The target was a MoaD/ThiS family protein from Alphaproteobacteria.

Target sequence: MRLVFLGKFGELAPESLHSPALPDGVRTLADLKGWIARQSPPLGRAMALTTTRVAVNQALVRDLSHPVAAGDEIAFLPPMSGG

Starting antibody Fv, with its heavy chain (HC) and light chain (LC) each numbered sequentially: VH: QVQLVQSGAEVKKPGSSVKVSCKASGGSISNSTISWVRQAPGQGLEWMGWINLLLDFANYAQKFQGRVIITADESSNTAYMELNSLKSEDTAVYYCAKGPDPIYRGGNPIILMNFEIWGQGTMVTVSS VL: DIVLTQTPLSLPVSLGDQASISCRSSQSSPFKYSSYRLHWYLQKPGQSPKLLIYKVSNLESGVPDRFSGSGSGTDFTLKISRVEAEDLGVYFCSQGEGLLYTTFGAGTKLELK

Computed backbone of the complex, before any changes:
Amino acid sequence: MRLVFLGKFGELAPESLHSPALPDGVRTLADLKGWIARQSPPLGRAMALTTTRVAVNQALVRDLSHPVAAGDEIAFLPPMSGG
Amino acid sequence: QVQLVQSGAEVKKPGSSVKVSCKASGGSISNSTISWVRQAPGQGLEWMGWINLLLDFANYAQKFQGRVIITADESSNTAYMELNSLKSEDTAVYYCAKGPDPIYRGGNPIILMNFEIWGQGTMVTVSS
Amino acid sequence: DIVLTQTPLSLPVSLGDQASISCRSSQSSPFKYSSYRLHWYLQKPGQSPKLLIYKVSNLESGVPDRFSGSGSGTDFTLKISRVEAEDLGVYFCSQGEGLLYTTFGAGTKLELK
Repeated sequence: MRLVFLGKFGELAPESLHSPALPDGVRTLADLKGWIARQSPPLGRAMALTTTRVAVNQALVRDLSHPVAAGDEIAFLPPMSGG
Repeated sequence: QVQLVQSGAEVKKPGSSVKVSCKASGGSISNSTISWVRQAPGQGLEWMGWINLLLDFANYAQKFQGRVIITADESSNTAYMELNSLKSEDTAVYYCAKGPDPIYRGGNPIILMNFEIWGQGTMVTVSS
Repeated sequence: DIVLTQTPLSLPVSLGDQASISCRSSQSSPFKYSSYRLHWYLQKPGQSPKLLIYKVSNLESGVPDRFSGSGSGTDFTLKISRVEAEDLGVYFCSQGEGLLYTTFGAGTKLELK
């Protein structure tokens, strides 16, 4: 899968997070965000603080129960105002 | 039909800033991506960045990061591009371009990044 | 970043000729909807660019059916079955990397012999 971290999230994301294999037990965006937070606690905290926009294959998704797949590109966008 | 009308030509000195406006009519900037692209005389197209109000985000080409600010004002239906610390190599025609309104998949808007509608261009000349 | 290489840079034609313009990407993308990201524009002399083809092969509204687009992976082609005078100008391909950035090819100038 491909993970895209825009703005300040990109500064916190280690390079190993950009192209992971779909982790075991990760089926939804909620699962994926939890896994990301375990890989990088600073990034997980930044993504949890305010409204984070998520795009799955360029579709803006608000529901964290949305499924994720190995072929997906998932973008995480911080708010412009810092939150 | 959607139209983008840009502010007029500007002549600037090195080290100054320029702010180009891009007013939409016949459609709203609130649901689509507004991008900025420049073209130096006799040269190709160079992407500078975009703003999208559904995403509540503005993104910039790495080359312009720290010098460009892209904003939008929904009440006036106008996007802006400000380029700071101007150099002679910034002499170019600056275009705004609007992407299509989103299409929906299962209630989720798909953000399309193609440049469907273009403004007329704004010539910015930076001369010492 | 993606680099788009257009060939030829200049394409002299006679009216009625078939024309073919190539755009080669430095990277292929195996993820979903990668085709959403490659587009073609025409800039006629003294004008703003105009969208011709989006998502590799879809004609923008009002574009004549003598235009076609094709390709996959790293290799993409725009074809004109019979060149008309209104088709003259510079053709640019573009490719986006999702929401990160967009890049343009250097352009192909379609001009009369």

All structures and binding outcomes here were computed predictions, with no experiments behind them.

The first candidate, HC Asn108Val/LC Gly98Val, was predicted to reduce binding. In CDR-H3, HC Asn108 had rested against target Val61, whereas the valine met target Ala59 instead. In CDR-L3, the other valine pressed against target Glu73, which the glycine had only grazed, and LC Arg37 lost its hydrogen bond to target Gln58. Either substitution could have been responsible, and neither was kept.

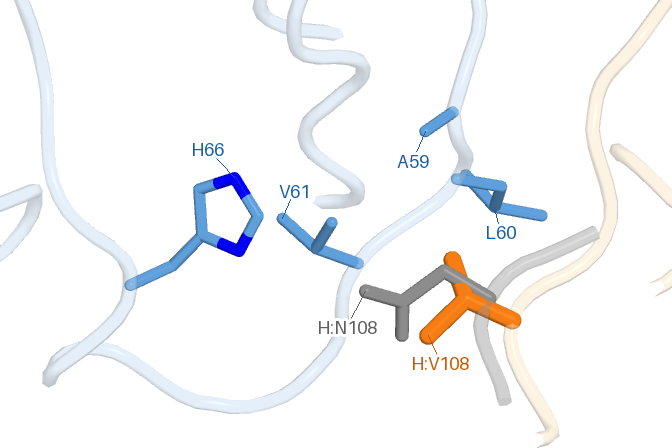
HC Asn108Val, with the old side chain in gray, the new one in orange, and target Ala59, Leu60, Val61 and His66 in blue. Only one of the repeated predictions is pictured each time, with dashes for its possible hydrogen bonds; the discussion ignores those that don't recur across predictions.

HC Pro109Met was modelled as highly unfavorable for binding. This CDR-H3 proline had lain against target Leu60 and shared a backbone hydrogen bond with it. With methionine, the antibody could not be placed reliably, perhaps because the loop needed proline's rigid ring to hold its shape.

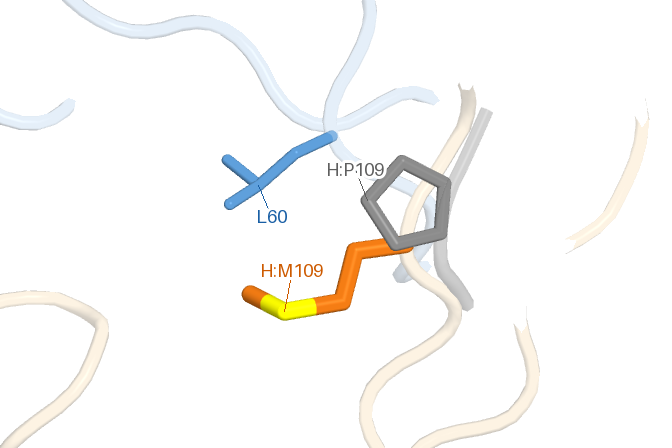
HC Pro109Met beside target Leu60.

Adding HC Ile110Leu to the binder was expected to make little difference to binding. The leucine retained this CDR-H3 position's contact with target Ala59 and also reached target Gln58. One aliphatic side chain apparently served about as well as the other, and the starting design stayed in place.

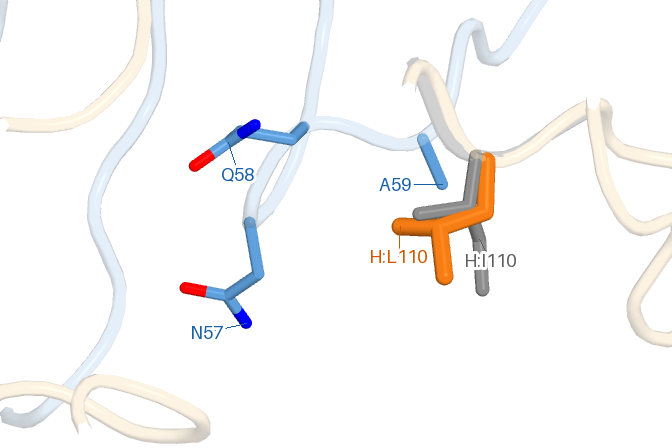
HC Ile110Leu with target Asn57, Gln58 and Ala59.

Once HC Ile111Thr was made, the predicted interaction was severely undermined. HC Ile111, also in CDR-H3, had hydrogen-bonded to target Gln58 through its backbone, and the variant gave no dependable binding pose. Threonine has the same backbone, so the contacts alone did not explain the loss; the isoleucine may have supported the loop's conformation.

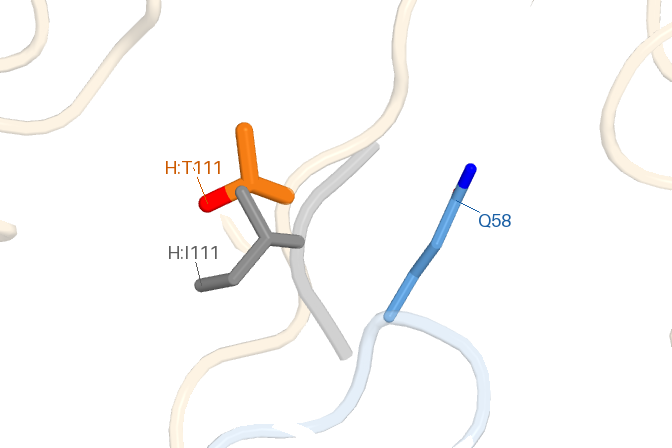
HC Ile111Thr beside target Gln58.

The HC Ile110Arg variant, set against the best design so far, was a weaker predicted binder. Where isoleucine had fitted against target Ala59, arginine only brushed the target loop from Asn57 to Ala59. A long, charged side chain was probably a poor partner for alanine's methyl group.

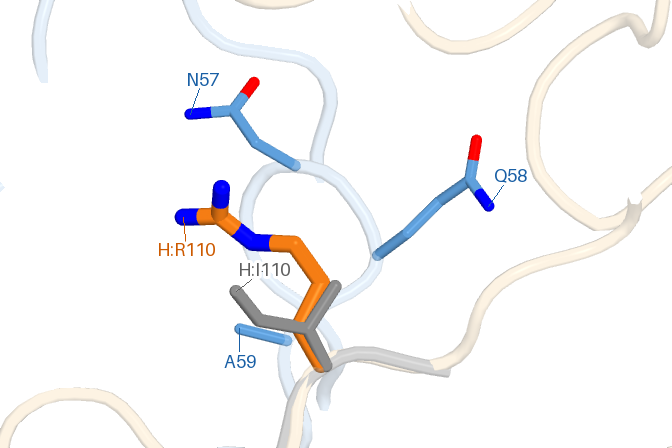
HC Ile110Arg with target Asn57, Gln58 and Ala59.

According to the structural model, LC Tyr33Asp decreased binding. The CDR-L1 tyrosine had leaned on target Asn57, while aspartate made no lasting contact with the target. It likely lacked the reach and broad surface of the aromatic ring.

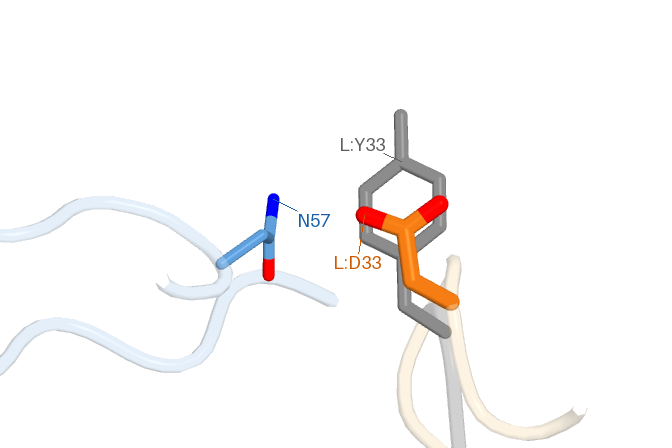
LC Tyr33Asp near target Asn57.

In this binder, HC Leu55Glu/HC Ile111Trp sharply reduced predicted binding. In CDR-H2, the leucine had touched target Leu60 and Leu77. Glutamate retained the former and gained a salt bridge to target Arg62 and a backbone hydrogen bond to target Arg53. The tryptophan met target Leu60 but gave up the backbone bonds to target Gln58. The whole pose shifted, costing CDR-H2 contacts with target Leu6, Gly7 and Met80. The new polar interactions evidently did not compensate, although the two substitutions' effects could not be separated.

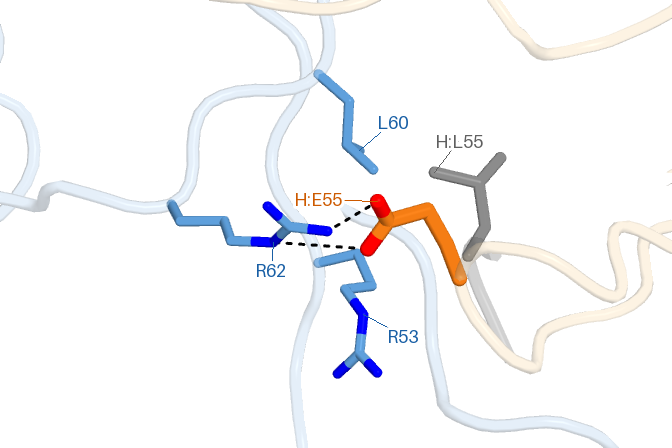
HC Leu55Glu with target Arg53, Leu60 and Arg62, the old binder overlaid on the new pose.

HC Phe57Val was computed to be unfavorable for binding. The CDR-H2 phenylalanine had spanned a largely nonpolar target patch of Leu6, Gly7, Leu77, Pro78 and Met80, of which valine reached only Leu77. HC Asp56 and HC Asn59 picked up some of the packing, but seemingly could not replace the ring.

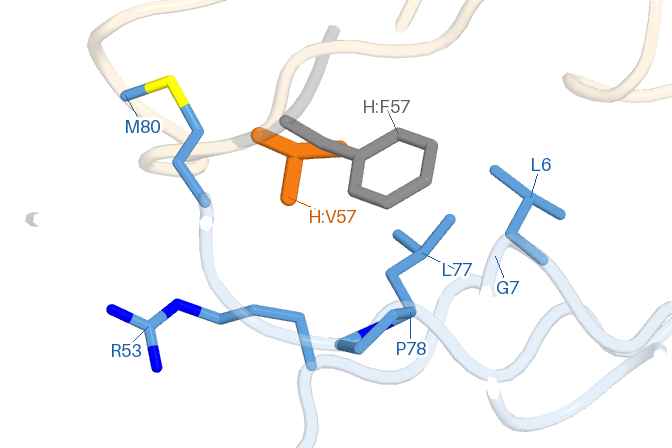
HC Phe57Val among target Leu6, Gly7, Arg53, Leu77, Pro78 and Met80.

Introducing LC Glu97Asp was expected to make binding tighter. This CDR-L3 glutamate had packed against target Arg2 and formed a salt bridge with it, while sitting near the like charge of target Glu73. Aspartate dropped the packing but kept both charge interactions, and LC Phe31 gained a contact with target Met1. The shorter acid may have fitted more comfortably among these charges. This candidate became the best design so far.

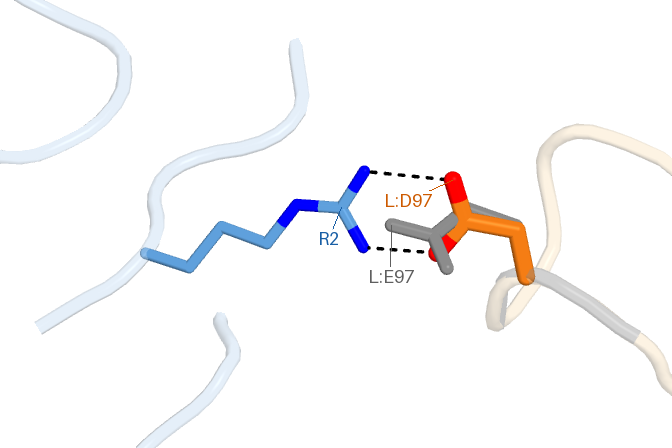
LC Glu97Asp beside target Arg2.

Once HC Phe57Trp/HC Asn108Ile was made on that new background, the modelled interaction was greatly weakened. Tryptophan held the phenylalanine's contacts and added target Pro79 and Met80, the latter of which the phenylalanine no longer packed against. Isoleucine kept the asparagine's contact with target Val61 and added target Ala59. The contacts did not explain the decline, which showed that more packing was no guarantee of a better design.

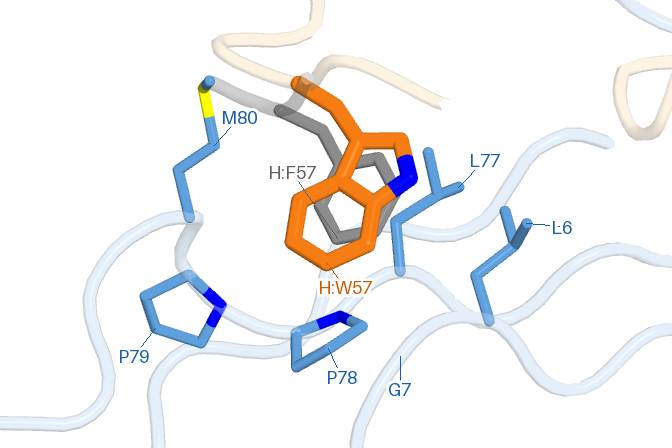
HC Phe57Trp among target Leu6, Gly7 and Leu77 through Met80.

The HC Pro109Arg/LC Phe31Tyr variant was a far weaker predicted binder than the best design so far. Arginine preserved the backbone hydrogen bond to target Leu60 but lost the packing there, and HC Asn108 came away from target Val61. In CDR-L1, tyrosine touched target Met1 and Arg2 just as phenylalanine had. Given the earlier methionine result, losing the proline was the likelier cause, though this pair could not prove it.

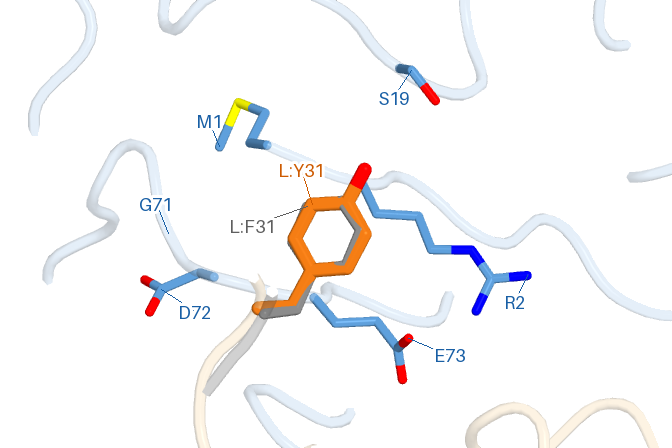
LC Phe31Tyr with target Met1, Arg2, Ser19 and Gly71 through Glu73.

In the structural model, LC Phe31Tyr/LC Asp97Glu decreased binding. The tyrosine again lay against target Met1 and Arg2, this time adding a hydrogen bond to target Ser19, while glutamate resumed its packing against target Arg2. Elsewhere, HC Leu54 lost a backbone hydrogen bond to target Arg53. Undoing the helpful aspartate plausibly contributed, leaving the tyrosine's own effect uncertain.

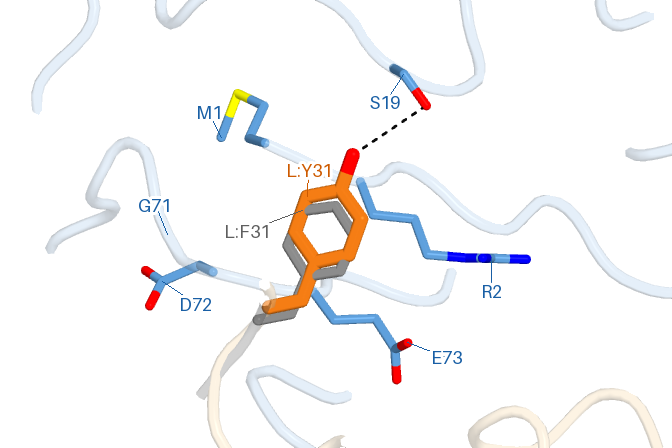
LC Phe31Tyr near target Ser19, with Met1, Arg2 and Glu73 also drawn.

In this binder, HC Ile110Val/LC Tyr36Lys boosted predicted binding. The isoleucine had by now been only skimming target Gln58 and Ala59, whereas the smaller valine settled against Ala59. Neither tyrosine nor lysine at LC position 36, in CDR-L1, touched the target consistently. HC Arg105 also gained a hydrogen bond to the backbone of target Asn57, and LC Leu99 reached target Gln58. A closer fit along this target loop may have helped, but neither substitution could be credited alone. Both were carried forward alongside LC Asp97.

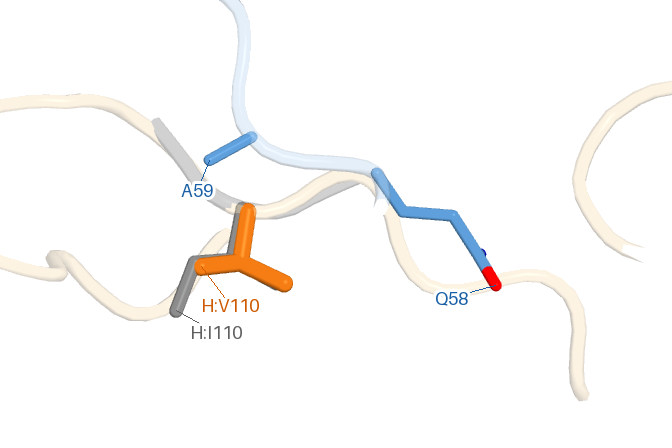
HC Ile110Val beside target Gln58 and Ala59.

HC Asn108Arg was predicted to be very unfavorable for binding. Arginine kept the contact with target Val61 and extended to target His66, but the hydrogen bonds from HC Leu54 to target Arg53 and from HC Arg105 to target Asn57 disappeared. Accommodating the larger, charged residue may have disturbed the heavy chain's fit.

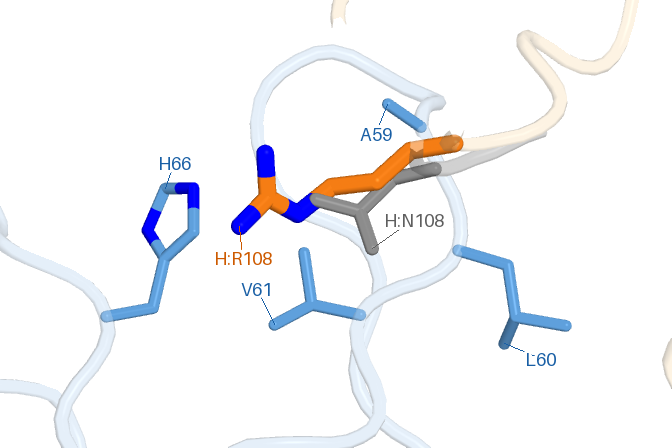
HC Asn108Arg with target Ala59, Leu60, Val61 and His66.

Adding HC Gly106Asp was expected to leave binding about the same. Neither residue made a persistent target contact from this spot in CDR-H3, which was probably why the new charge was tolerated. The glycine was retained.

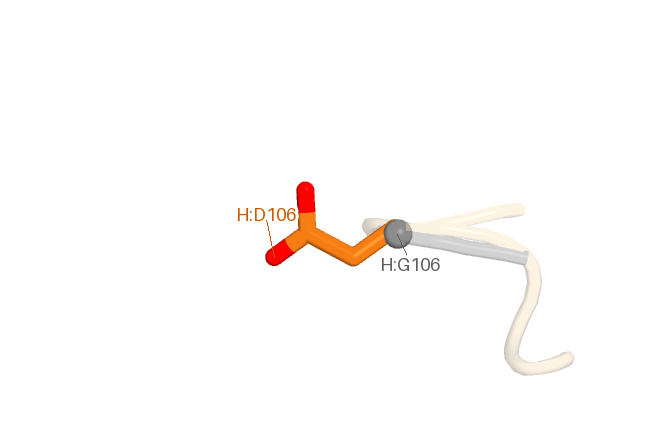
HC Gly106Asp, with no target residue close enough to draw.

Once HC Asp56Glu was made, the predicted interaction remained much as in the best design so far. The longer CDR-H2 acid kept the backbone hydrogen bond to target Met80 and gained packing and a salt bridge with target Arg53. The cost of ordering and desolvating these flexible, charged side chains may have cancelled the gain. The substitution was not adopted.

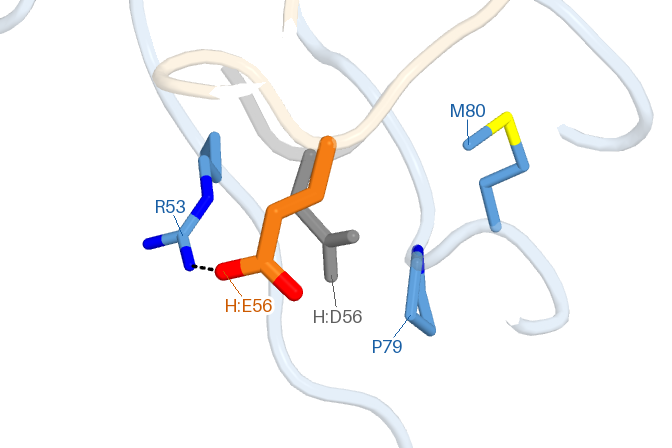
HC Asp56Glu with target Arg53, Pro79 and Met80.

The LC Leu99Asp variant, compared with the best design so far, was a much weaker predicted binder. The CDR-L3 leucine had nestled among target Leu6, Gln58 and Leu77, and with aspartate no trustworthy pose emerged. Placing a charge against those nonpolar leucines was probably too costly.

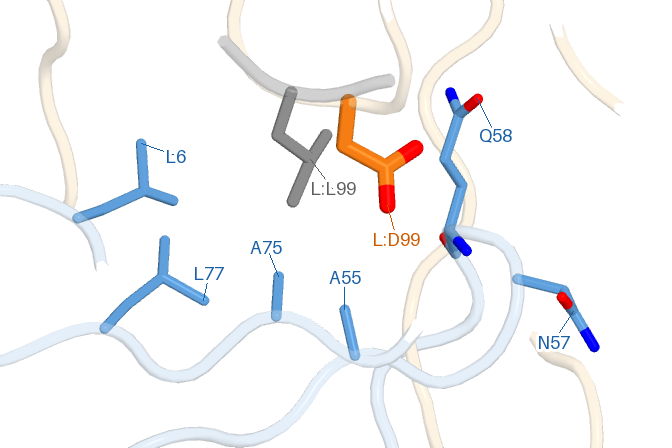
LC Leu99Asp overlaid on the earlier design's pose, with target Leu6, Ala55, Asn57, Gln58, Ala75 and Leu77.

The best design overall carried HC Ile110Val/LC Tyr36Lys/LC Glu97Asp. It was predicted to bind far better than the starting antibody, with a confidently modelled interface.

Final sequence: VH: QVQLVQSGAEVKKPGSSVKVSCKASGGSISNSTISWVRQAPGQGLEWMGWINLLLDFANYAQKFQGRVIITADESSNTAYMELNSLKSEDTAVYYCAKGPDPIYRGGNPVILMNFEIWGQGTMVTVSS VL: DIVLTQTPLSLPVSLGDQASISCRSSQSSPFKYSSKRLHWYLQKPGQSPKLLIYKVSNLESGVPDRFSGSGSGTDFTLKISRVEAEDLGVYFCSQGDGLLYTTFGAGTKLELK

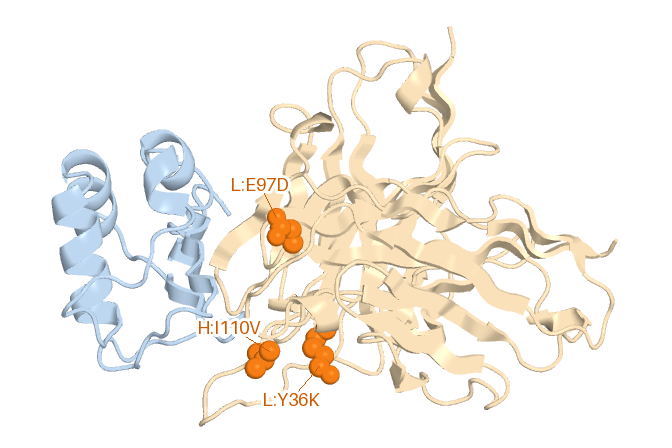
The final complex, with the target in pale blue, the binder in pale orange and the side chains that differ from the start as orange spheres.

Taken together, the predictions favored a binder whose CDR-H3 followed the target loop from Asn57 to Val61, anchored by backbone hydrogen bonds from HC Pro109 and HC Ile111. Every candidate that replaced either residue fared far worse, suggesting that their side chains helped position the backbone. Between them, HC position 110 suited an aliphatic residue against target Ala59, valine in the best design, and did poorly with arginine. HC position 108 did best as asparagine, although only arginine was tried there alone.

On the nonpolar target surface around Leu6 and Leu77, the predictions favored an aromatic ring at HC Phe57 and a hydrophobic side chain at LC Leu99, with HC Leu55 and LC Leu100 packing alongside. They also preferred a short acid, LC Asp97, opposite target Arg2, and the ring of LC Tyr33 against target Asn57. Acidic substitutions were tolerated at HC positions 56 and 106 without clear benefit. The changes to avoid were putting charges into packing positions, shrinking the aromatic anchors, and trading the backbone fit of CDR-H3 for extra side-chain contacts.